The surface that this nanobody covers is a patch of short helices and connecting loops, where arginines lie among small polar residues and a few hydrophobic ones. It belongs to the target, a carph-isopro domain-containing protein from Bradyrhizobium elkanii.

Target sequence: MTKRLSTIEEVISELGGPKAVAELTNRTSQSAVPMWKSRQRFPASTYAVMKAALRSHGADAPDSLWNNMVEAS

Starting nanobody: QVKLEESGGGLVQAGGSLRLSCAASGSISGIDYIGWFRQAPGKEREFVADILLSSGRPYYADSVKGRFTIYRDNYKNTVYLQMNSLKPEDTAVYYCNAEDSYRGEDYWGQGTQVTVSS

The predicted pose of the binder on its target:
């Protein structure tokens, strides 16, 4: 049942595109999401809200897409 | 509330080196990372490198890996970008960047020109 996404772009698309993601993560700058795409990593601070949003969409994505959120276990 | 002061740009021959500096001050407790982007004329702004402030872990774009090193001063909120083996395609305005995830804002330095001549 859970959709397993693997890329920054897939996560952004699943959550409704760059504008929707910027709103979800409380970003006022139009450059925020393009910068994350360029880095190929979401900021660590967006982890909780984005993972919750993915869950509500029936989706998930690797923790490694966020800045150093998952250290070695 | 965050102020980024950058320096170190200039004109250098291919194969040469430059070091950029970015000093952060103000209400920096909410900042996740400090890093560098660059923009050449007519191109989109491109990620170069950043450093996660909580751990000091660096990350690099593939185009600069092995040539550029980002590091943090242990005693102050200053981040350096050591650029070695510079190529003409590294020519761009380099911008220091920091993101305040609590306020949802990002901060930029004024930009410093790096010009690599052949």
């Amino acid at each position: 049942m859970t959709k397993r996404l693997s890329t920054i772009e897939e996560v952004i698309s699943e959550l409704g595109g760059p504008k929707a993601v910027a709103e979800l993560t409380n970003r006022t700058s139009q450059s925020a999401v393009p910068m994350w795409k360029s880095r190929q990593r979401f900021p660590a601070s967006t982890y909780a809200v984005m993972k919750a949003a993915l869950r509500s969409h029936g989706a998930d994505a690797p923790d490694s897409l966020w800045n150093n959120m998952v250290e070695a276990s | 509330q965050v102020k980024l002061e950058e320096s170190g740009g200039g004109l250098v021959q291919a194969g040469g080196s430059l070091r950029l500096s970015c000093a952060a001050s103000g209400s920096i407790s909410g900042i996740d990372y400090i890093g560098w982007f660059r923009q050449a004329p007519g191109k989109e702004r491109e990620f170069v490198a950043d450093i996660l402030l909580s751990s000091g872990r660096p990350y690099y774009a593939d185009s600069v890996k092995g040539r550029f090193t980002i590091y943090r001063d242990n005693y102050k909120n200053t981040v350096y970008l050591q650029m070695n083996s510079l190529k003409p395609e590294d020519t761009a305005v380099y911008y220091c960047n920091a993101e305040d995830s609590y306020r949802g804002e990002d901060y930029w330095g004024q930009g410093t020109q790096v010009t690599v001549s052949s």

Residues are numbered sequentially along each chain, without an antibody scheme. Every structure and binding effect here is computed rather than measured. Each step makes substitutions in the binder and is compared with the baseline, the best design so far.

The first step introduces D32E and L52H, and the predicted consequence is stronger binding. In CDR1, Asp32 hydrogen-bonds to the target's Ser45; the longer glutamate keeps that bond and also reaches the backbone of Ala44. In CDR2, Leu52 rests against target Asn68, which histidine only grazes. The extra reach may explain the gain, although the two effects cannot be separated. Both substitutions enter the baseline.

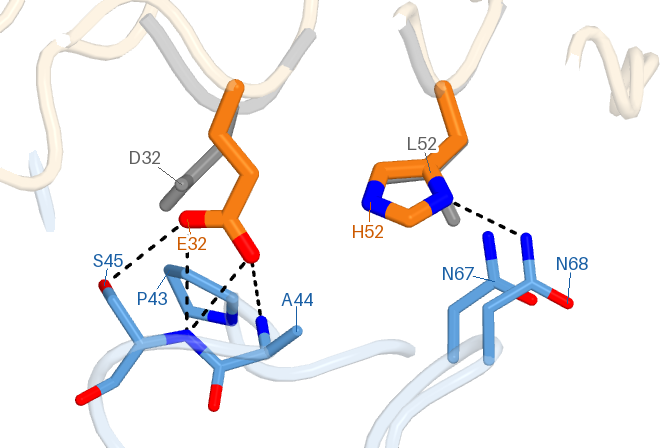
D32E and L52H near target Ala44, Ser45 and Asn68, with old side chains gray, new ones orange and target residues blue. Each close-up shows one of several predicted models, with close polar atoms joined by dashes; the text goes by what most predictions agree on, which may be fewer bonds.

The Y59W variant seems, in the model, to bind more strongly than the baseline. Tyr59, in CDR2, lies against the target's Arg41 and Asn67. Tryptophan packs against both Arg39 and Arg41 and hydrogen-bonds to the Arg39 backbone. Its broad ring and NH donor plausibly suit these long, flat-tipped side chains and the backbone beside them. Trp59 is kept.

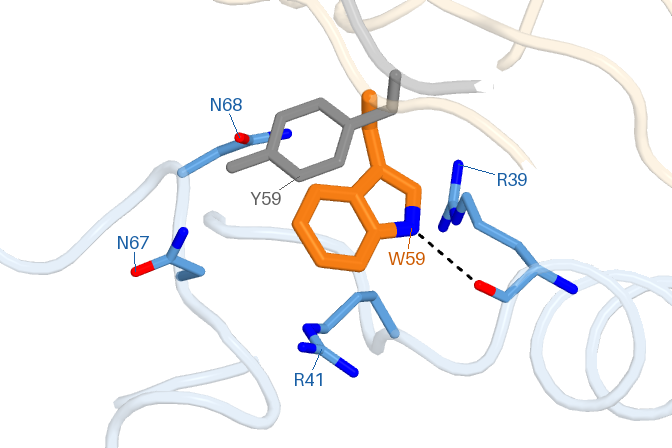
Y59W beside target Arg39, Arg41 and Asn67.

With R57S and G104Q, predicted binding drops sharply. Position 57 in CDR2 makes little contact either way. In CDR3, Gly104 bonds through its backbone to the target's Thr28, whereas glutamine contacts Asn26 and Arg27 instead. The binder's Glu32 also loses its bond to target Ala44. These losses may outweigh the new contacts, and neither substitution is kept.

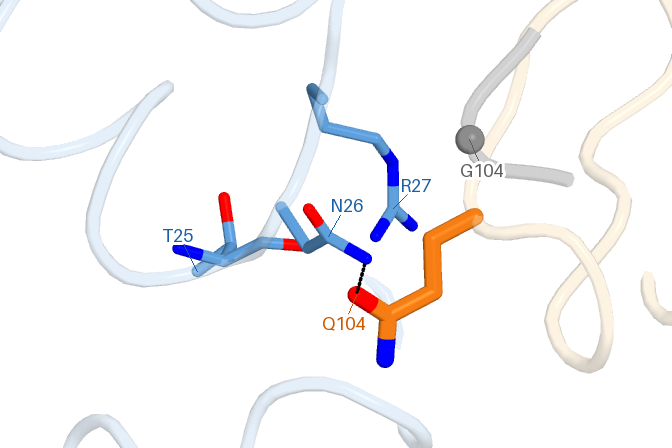
G104Q beside target Thr25, Asn26 and Arg27.

Carrying G104H and D106N, the modelled complex appears more stable than the baseline. His104 gives up the bonds to target Thr28, packs against Asn26 and Arg27, and hydrogen-bonds to Arg27. Further along CDR3, Asp106 only skims the target, while Asn106 settles against its Met35. A neutral amide may be easier than a carboxylate to place beside methionine. The pair is carried forward.

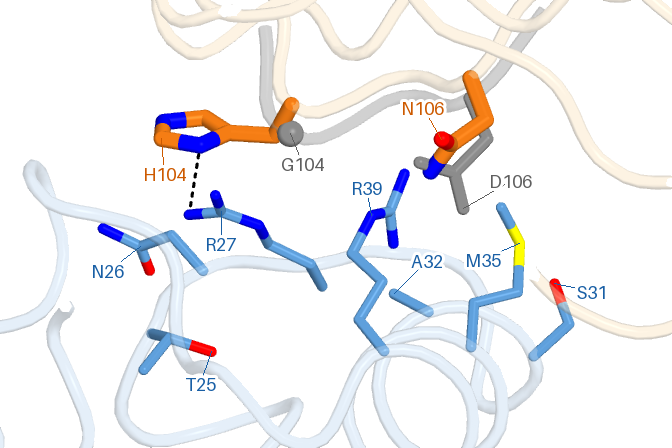
G104H and D106N near target Asn26, Arg27 and Met35.

The variant with E32L and D50N should bind far less tightly than the baseline. Leucine cannot make the side-chain hydrogen bonds that Glu32 offers the target's Ser45. Asparagine removes the charge with which Asp50, in CDR2, forms salt bridges to target Arg39 and Arg41. No reliable complex emerges, and the variant is dropped.

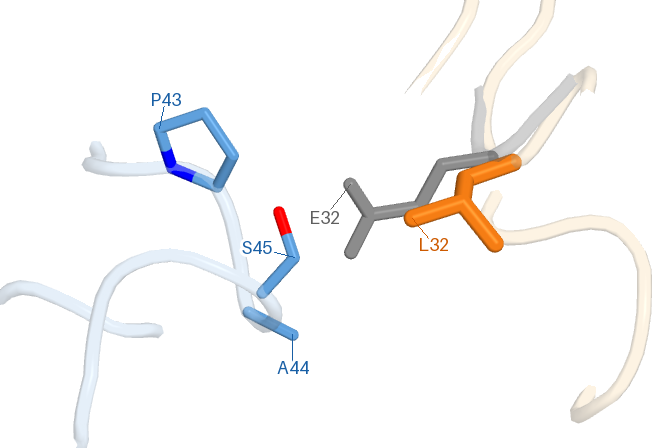
E32L near target Pro43, Ala44 and Ser45, overlaid on the earlier pose.

Against the baseline, Y33D with S101N is predicted to be much worse. Tyr33, in CDR1, packs against the target's Arg41 and Pro43 and bonds to the Ala44 backbone, while Ser101 in CDR3 hardly meets the target. The model cannot place this variant with confidence, perhaps because aspartate lacks the ring's surface and reach. The baseline stands.

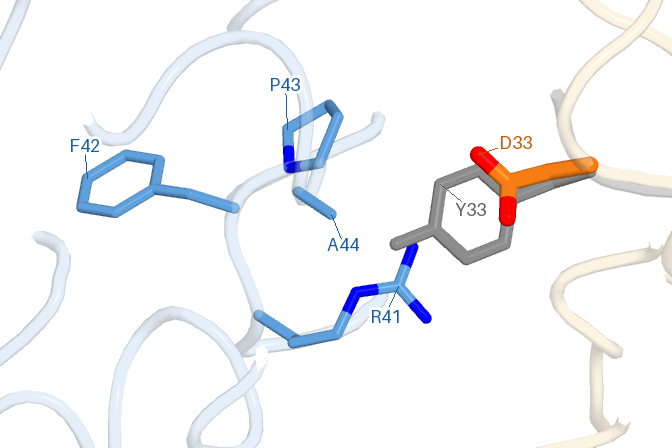
Y33D near target Arg41, Pro43 and Ala44, overlaid on the earlier pose.

The computed consequence of D50A is greatly weakened binding, with no dependable pose. Alanine has no charge to pair with the target's Arg39 and Arg41. Because this substitution comes alone, it points directly to position 50, and Asp50 stays.

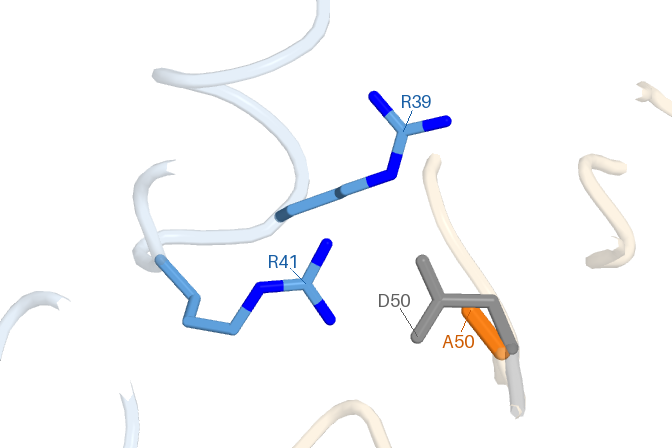
D50A beside target Arg39 and Arg41, overlaid on the earlier pose.

The H52Y and E99Y variant seems, by prediction, to bind far less strongly. In the baseline, His52 leans on the target's Met69, and Glu99 in CDR3 forms salt bridges with Arg27 and Arg39 and a hydrogen bond with Trp36. The tyrosines add bulk and remove that charge, either of which could explain why no convincing pose is found. Both are discarded.

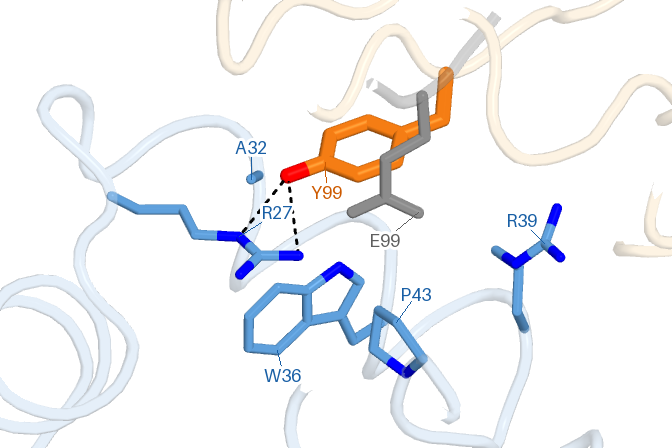
E99Y among target Arg27, Trp36 and Arg39.

With D50S, modelled binding falls steeply, and the pose is again uncertain. Serine can hydrogen-bond, but it is short and neutral. A hydroxyl apparently cannot replace the carboxylate between the target's Arg39 and Arg41, so aspartate remains.

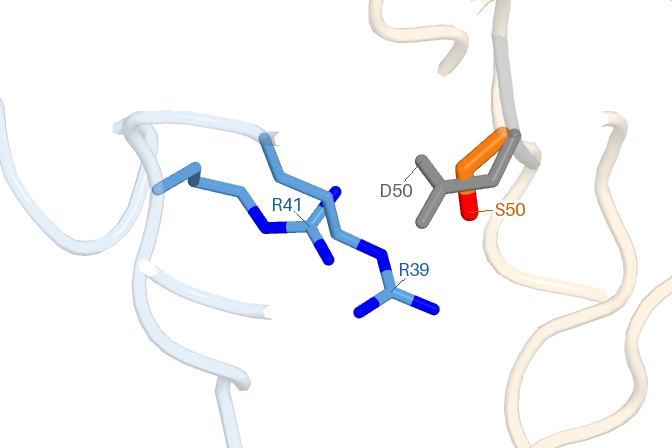
D50S beside target Arg39 and Arg41, overlaid on the earlier pose.

Carrying H104G and E105D, the predicted complex appears far more stable than the baseline. The restored glycine gives up histidine's hold on the target's Arg27 and touches the surface only lightly. Glu105 has no lasting contact, but the shorter Asp105 hydrogen-bonds to target Ser29. Meanwhile, the salt bridge to Arg27 passes from the binder's Glu99 to its Glu32. Glycine's flexibility and the new bond may together seat CDR3 better, and this becomes the baseline.

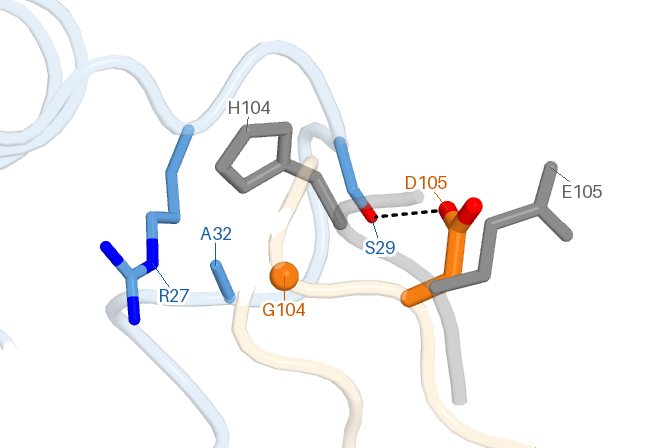
H104G and E105D near target Arg27, Ser29 and Ala32, with the old binder overlaid on the new pose.

The variant with E32T and N106D should bind much less tightly. Threonine is too short and lacks the charge to link the target's Arg27 and Ser45 as Glu32 does. Aspartate puts a charge where Asn106 packs against target Met35 and bonds to Arg39. The complex cannot be modelled reliably, and neither change is adopted.

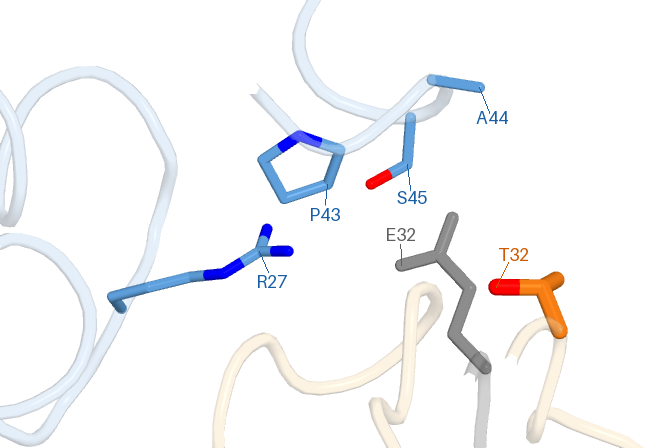
E32T near target Arg27, Ala44 and Ser45.

Next to the baseline, E32D with Y33G is computed to be far worse. Asp32 keeps the salt bridge to the target's Arg27 and one bond to Ser45, but loses the backbone bond and packing there. Gly33 retains none of tyrosine's contacts with target Arg41, Pro43 and Ala44. Preserving charge appears insufficient when CDR1 loses this much reach and surface, and the pair is set aside.

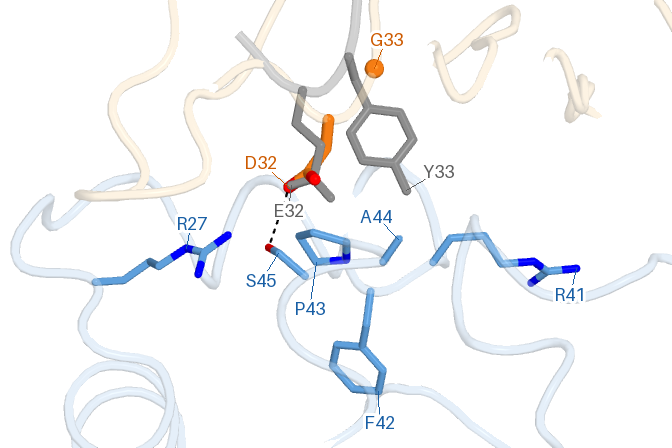
E32D and Y33G facing target Arg27, Arg41, Pro43, Ala44 and Ser45.

The expected consequence of E32D and W59Y is much weaker binding, with no trustworthy pose. Both restore starting residues. One shortens the acid reaching the target's Ser45; the other removes the indole that bonds to the Arg39 backbone and packs against Arg41 and Asn67. The result agrees with the earlier gains at these positions, and the baseline is unchanged.

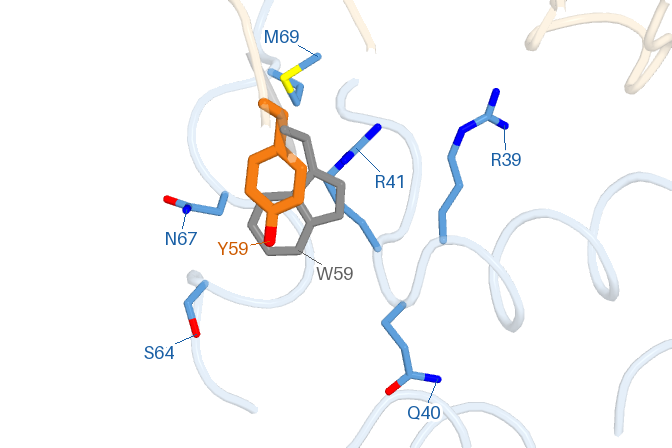
W59Y beside target Arg39, Arg41 and Asn67.

It seems from the model that the D50N and N106Y variant binds far less strongly. Asn50 resembles aspartate in shape but cannot form salt bridges with the target's Arg39 and Arg41, and tyrosine may crowd the site beside Met35. No firm pose emerges, as with every neutral replacement of Asp50, so Tyr106 cannot be judged separately. Neither is retained.

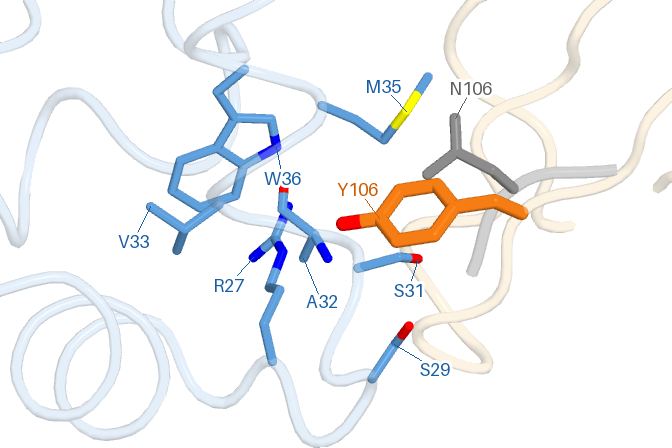
N106Y near target Ala32, Met35 and Trp36, overlaid on the earlier pose.

With E32L and N106K, computed binding drops heavily and the binder's position becomes uncertain. Leucine forfeits Glu32's polar links to the target's Arg27 and Ser45, while lysine brings a potentially repulsive positive charge near target Arg39. The variant is rejected.

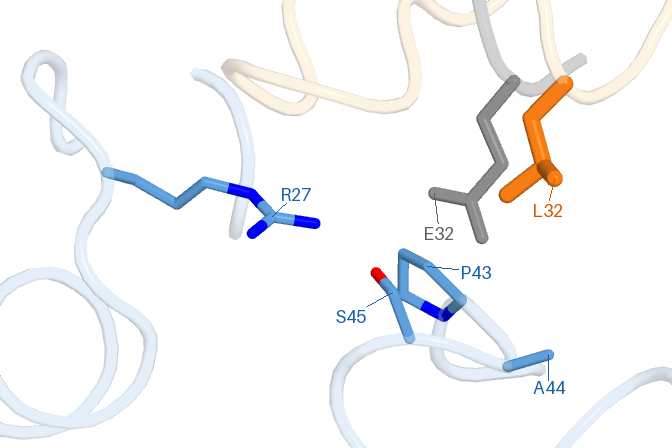
E32L near target Arg27, Ala44 and Ser45.

Carrying Y33F and N106V, the complex appears much less stable in the prediction. Phe33 still packs against the target's Pro43, and now Arg39 and Asn67, but has no hydroxyl to bond to Ala44. Val106 touches target Ala32 and Met35 but cannot bond to Arg39. Hydrophobic contact seems a poor exchange for these hydrogen bonds, and both original residues stay.

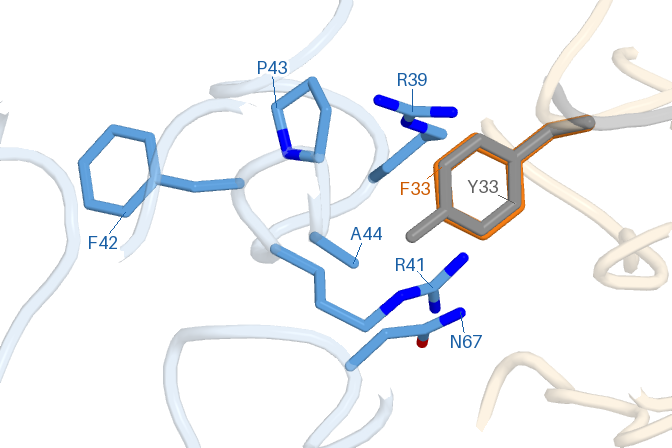
Y33F near target Arg39, Pro43, Ala44 and Asn67.

The variant with R57H and N106E should bind far less tightly than the baseline. Arg57 now bonds to the backbone of the target's Asn67 and packs against Met69, whereas histidine merely brushes Asn68. Glu106 stays against target Met35 but trades the Arg39 bond for bonds to Ser29 and Ser31. The binder shifts, and its Glu32 loses the salt bridge to target Arg27. The new bonds apparently fail to compensate, and the pair is dropped.

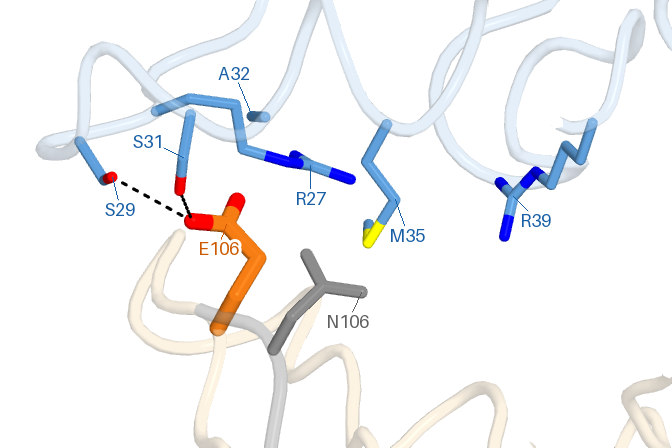
N106E among target Ser29, Ser31, Met35 and Arg39.

Relative to the baseline, E99Q is predicted to be much worse. Glutamine keeps the hydrogen bond to the target's Trp36 but loses the salt bridge and packing with Arg39, and the binder's Trp59 also loses its bond to that residue. Since the two side chains are nearly the same size, charge is the likely reason. Glu99 is retained.

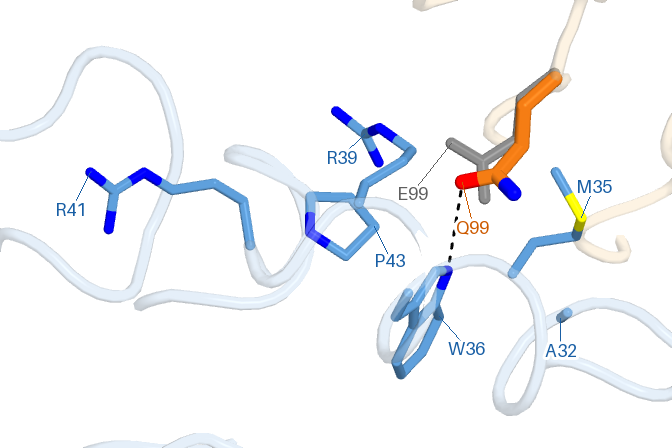
E99Q beside target Trp36 and Arg39.

The best design overall is the one produced by H104G and E105D. It differs from the start by D32E, L52H, Y59W, E105D and D106N, has a confidently modelled interface, and is predicted to bind far better.

Final nanobody: QVKLEESGGGLVQAGGSLRLSCAASGSISGIEYIGWFRQAPGKEREFVADIHLSSGRPWYADSVKGRFTIYRDNYKNTVYLQMNSLKPEDTAVYYCNAEDSYRGDNYWGQGTQVTVSS

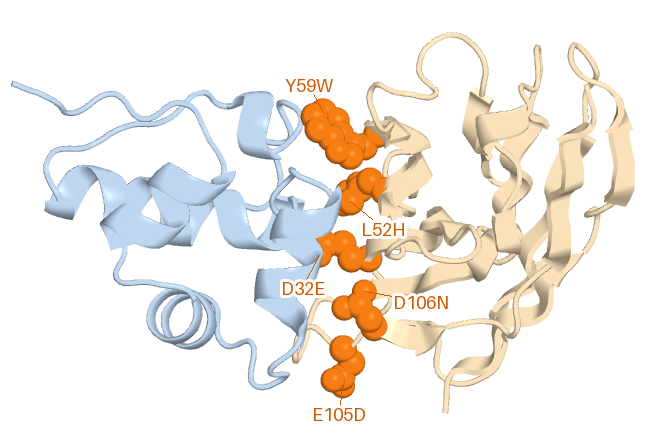
The final complex, with the target pale blue, the binder pale orange and side chains that differ from the start as orange spheres.

For this target, the predictions favor acidic and aromatic side chains gathered around its Arg39 and Arg41. Single substitutions give the clearest evidence: binder Asp50 and Glu99 appear to need their negative charge, and tryptophan outperforms tyrosine at position 59. Paired substitutions suggest, less firmly, a long acid at 32 for the target's Arg27 and Ser45, tyrosine at 33 for its Pro43 and Ala44, and arginine at 57 for its Asn67 and Met69. In CDR3, they favor Gly104 with Asp105 beside target Ser29, and a small neutral amide at 106 between target Met35 and Arg39. The binder's untested framework residues Phe37, Phe47 and Trp108 supply packing on that same helix. The changes to avoid, on these predictions, are neutralizing the acids at 32, 50 and 99, shrinking the aromatic side chains, and exchanging hydrogen bonds for hydrophobic contact alone.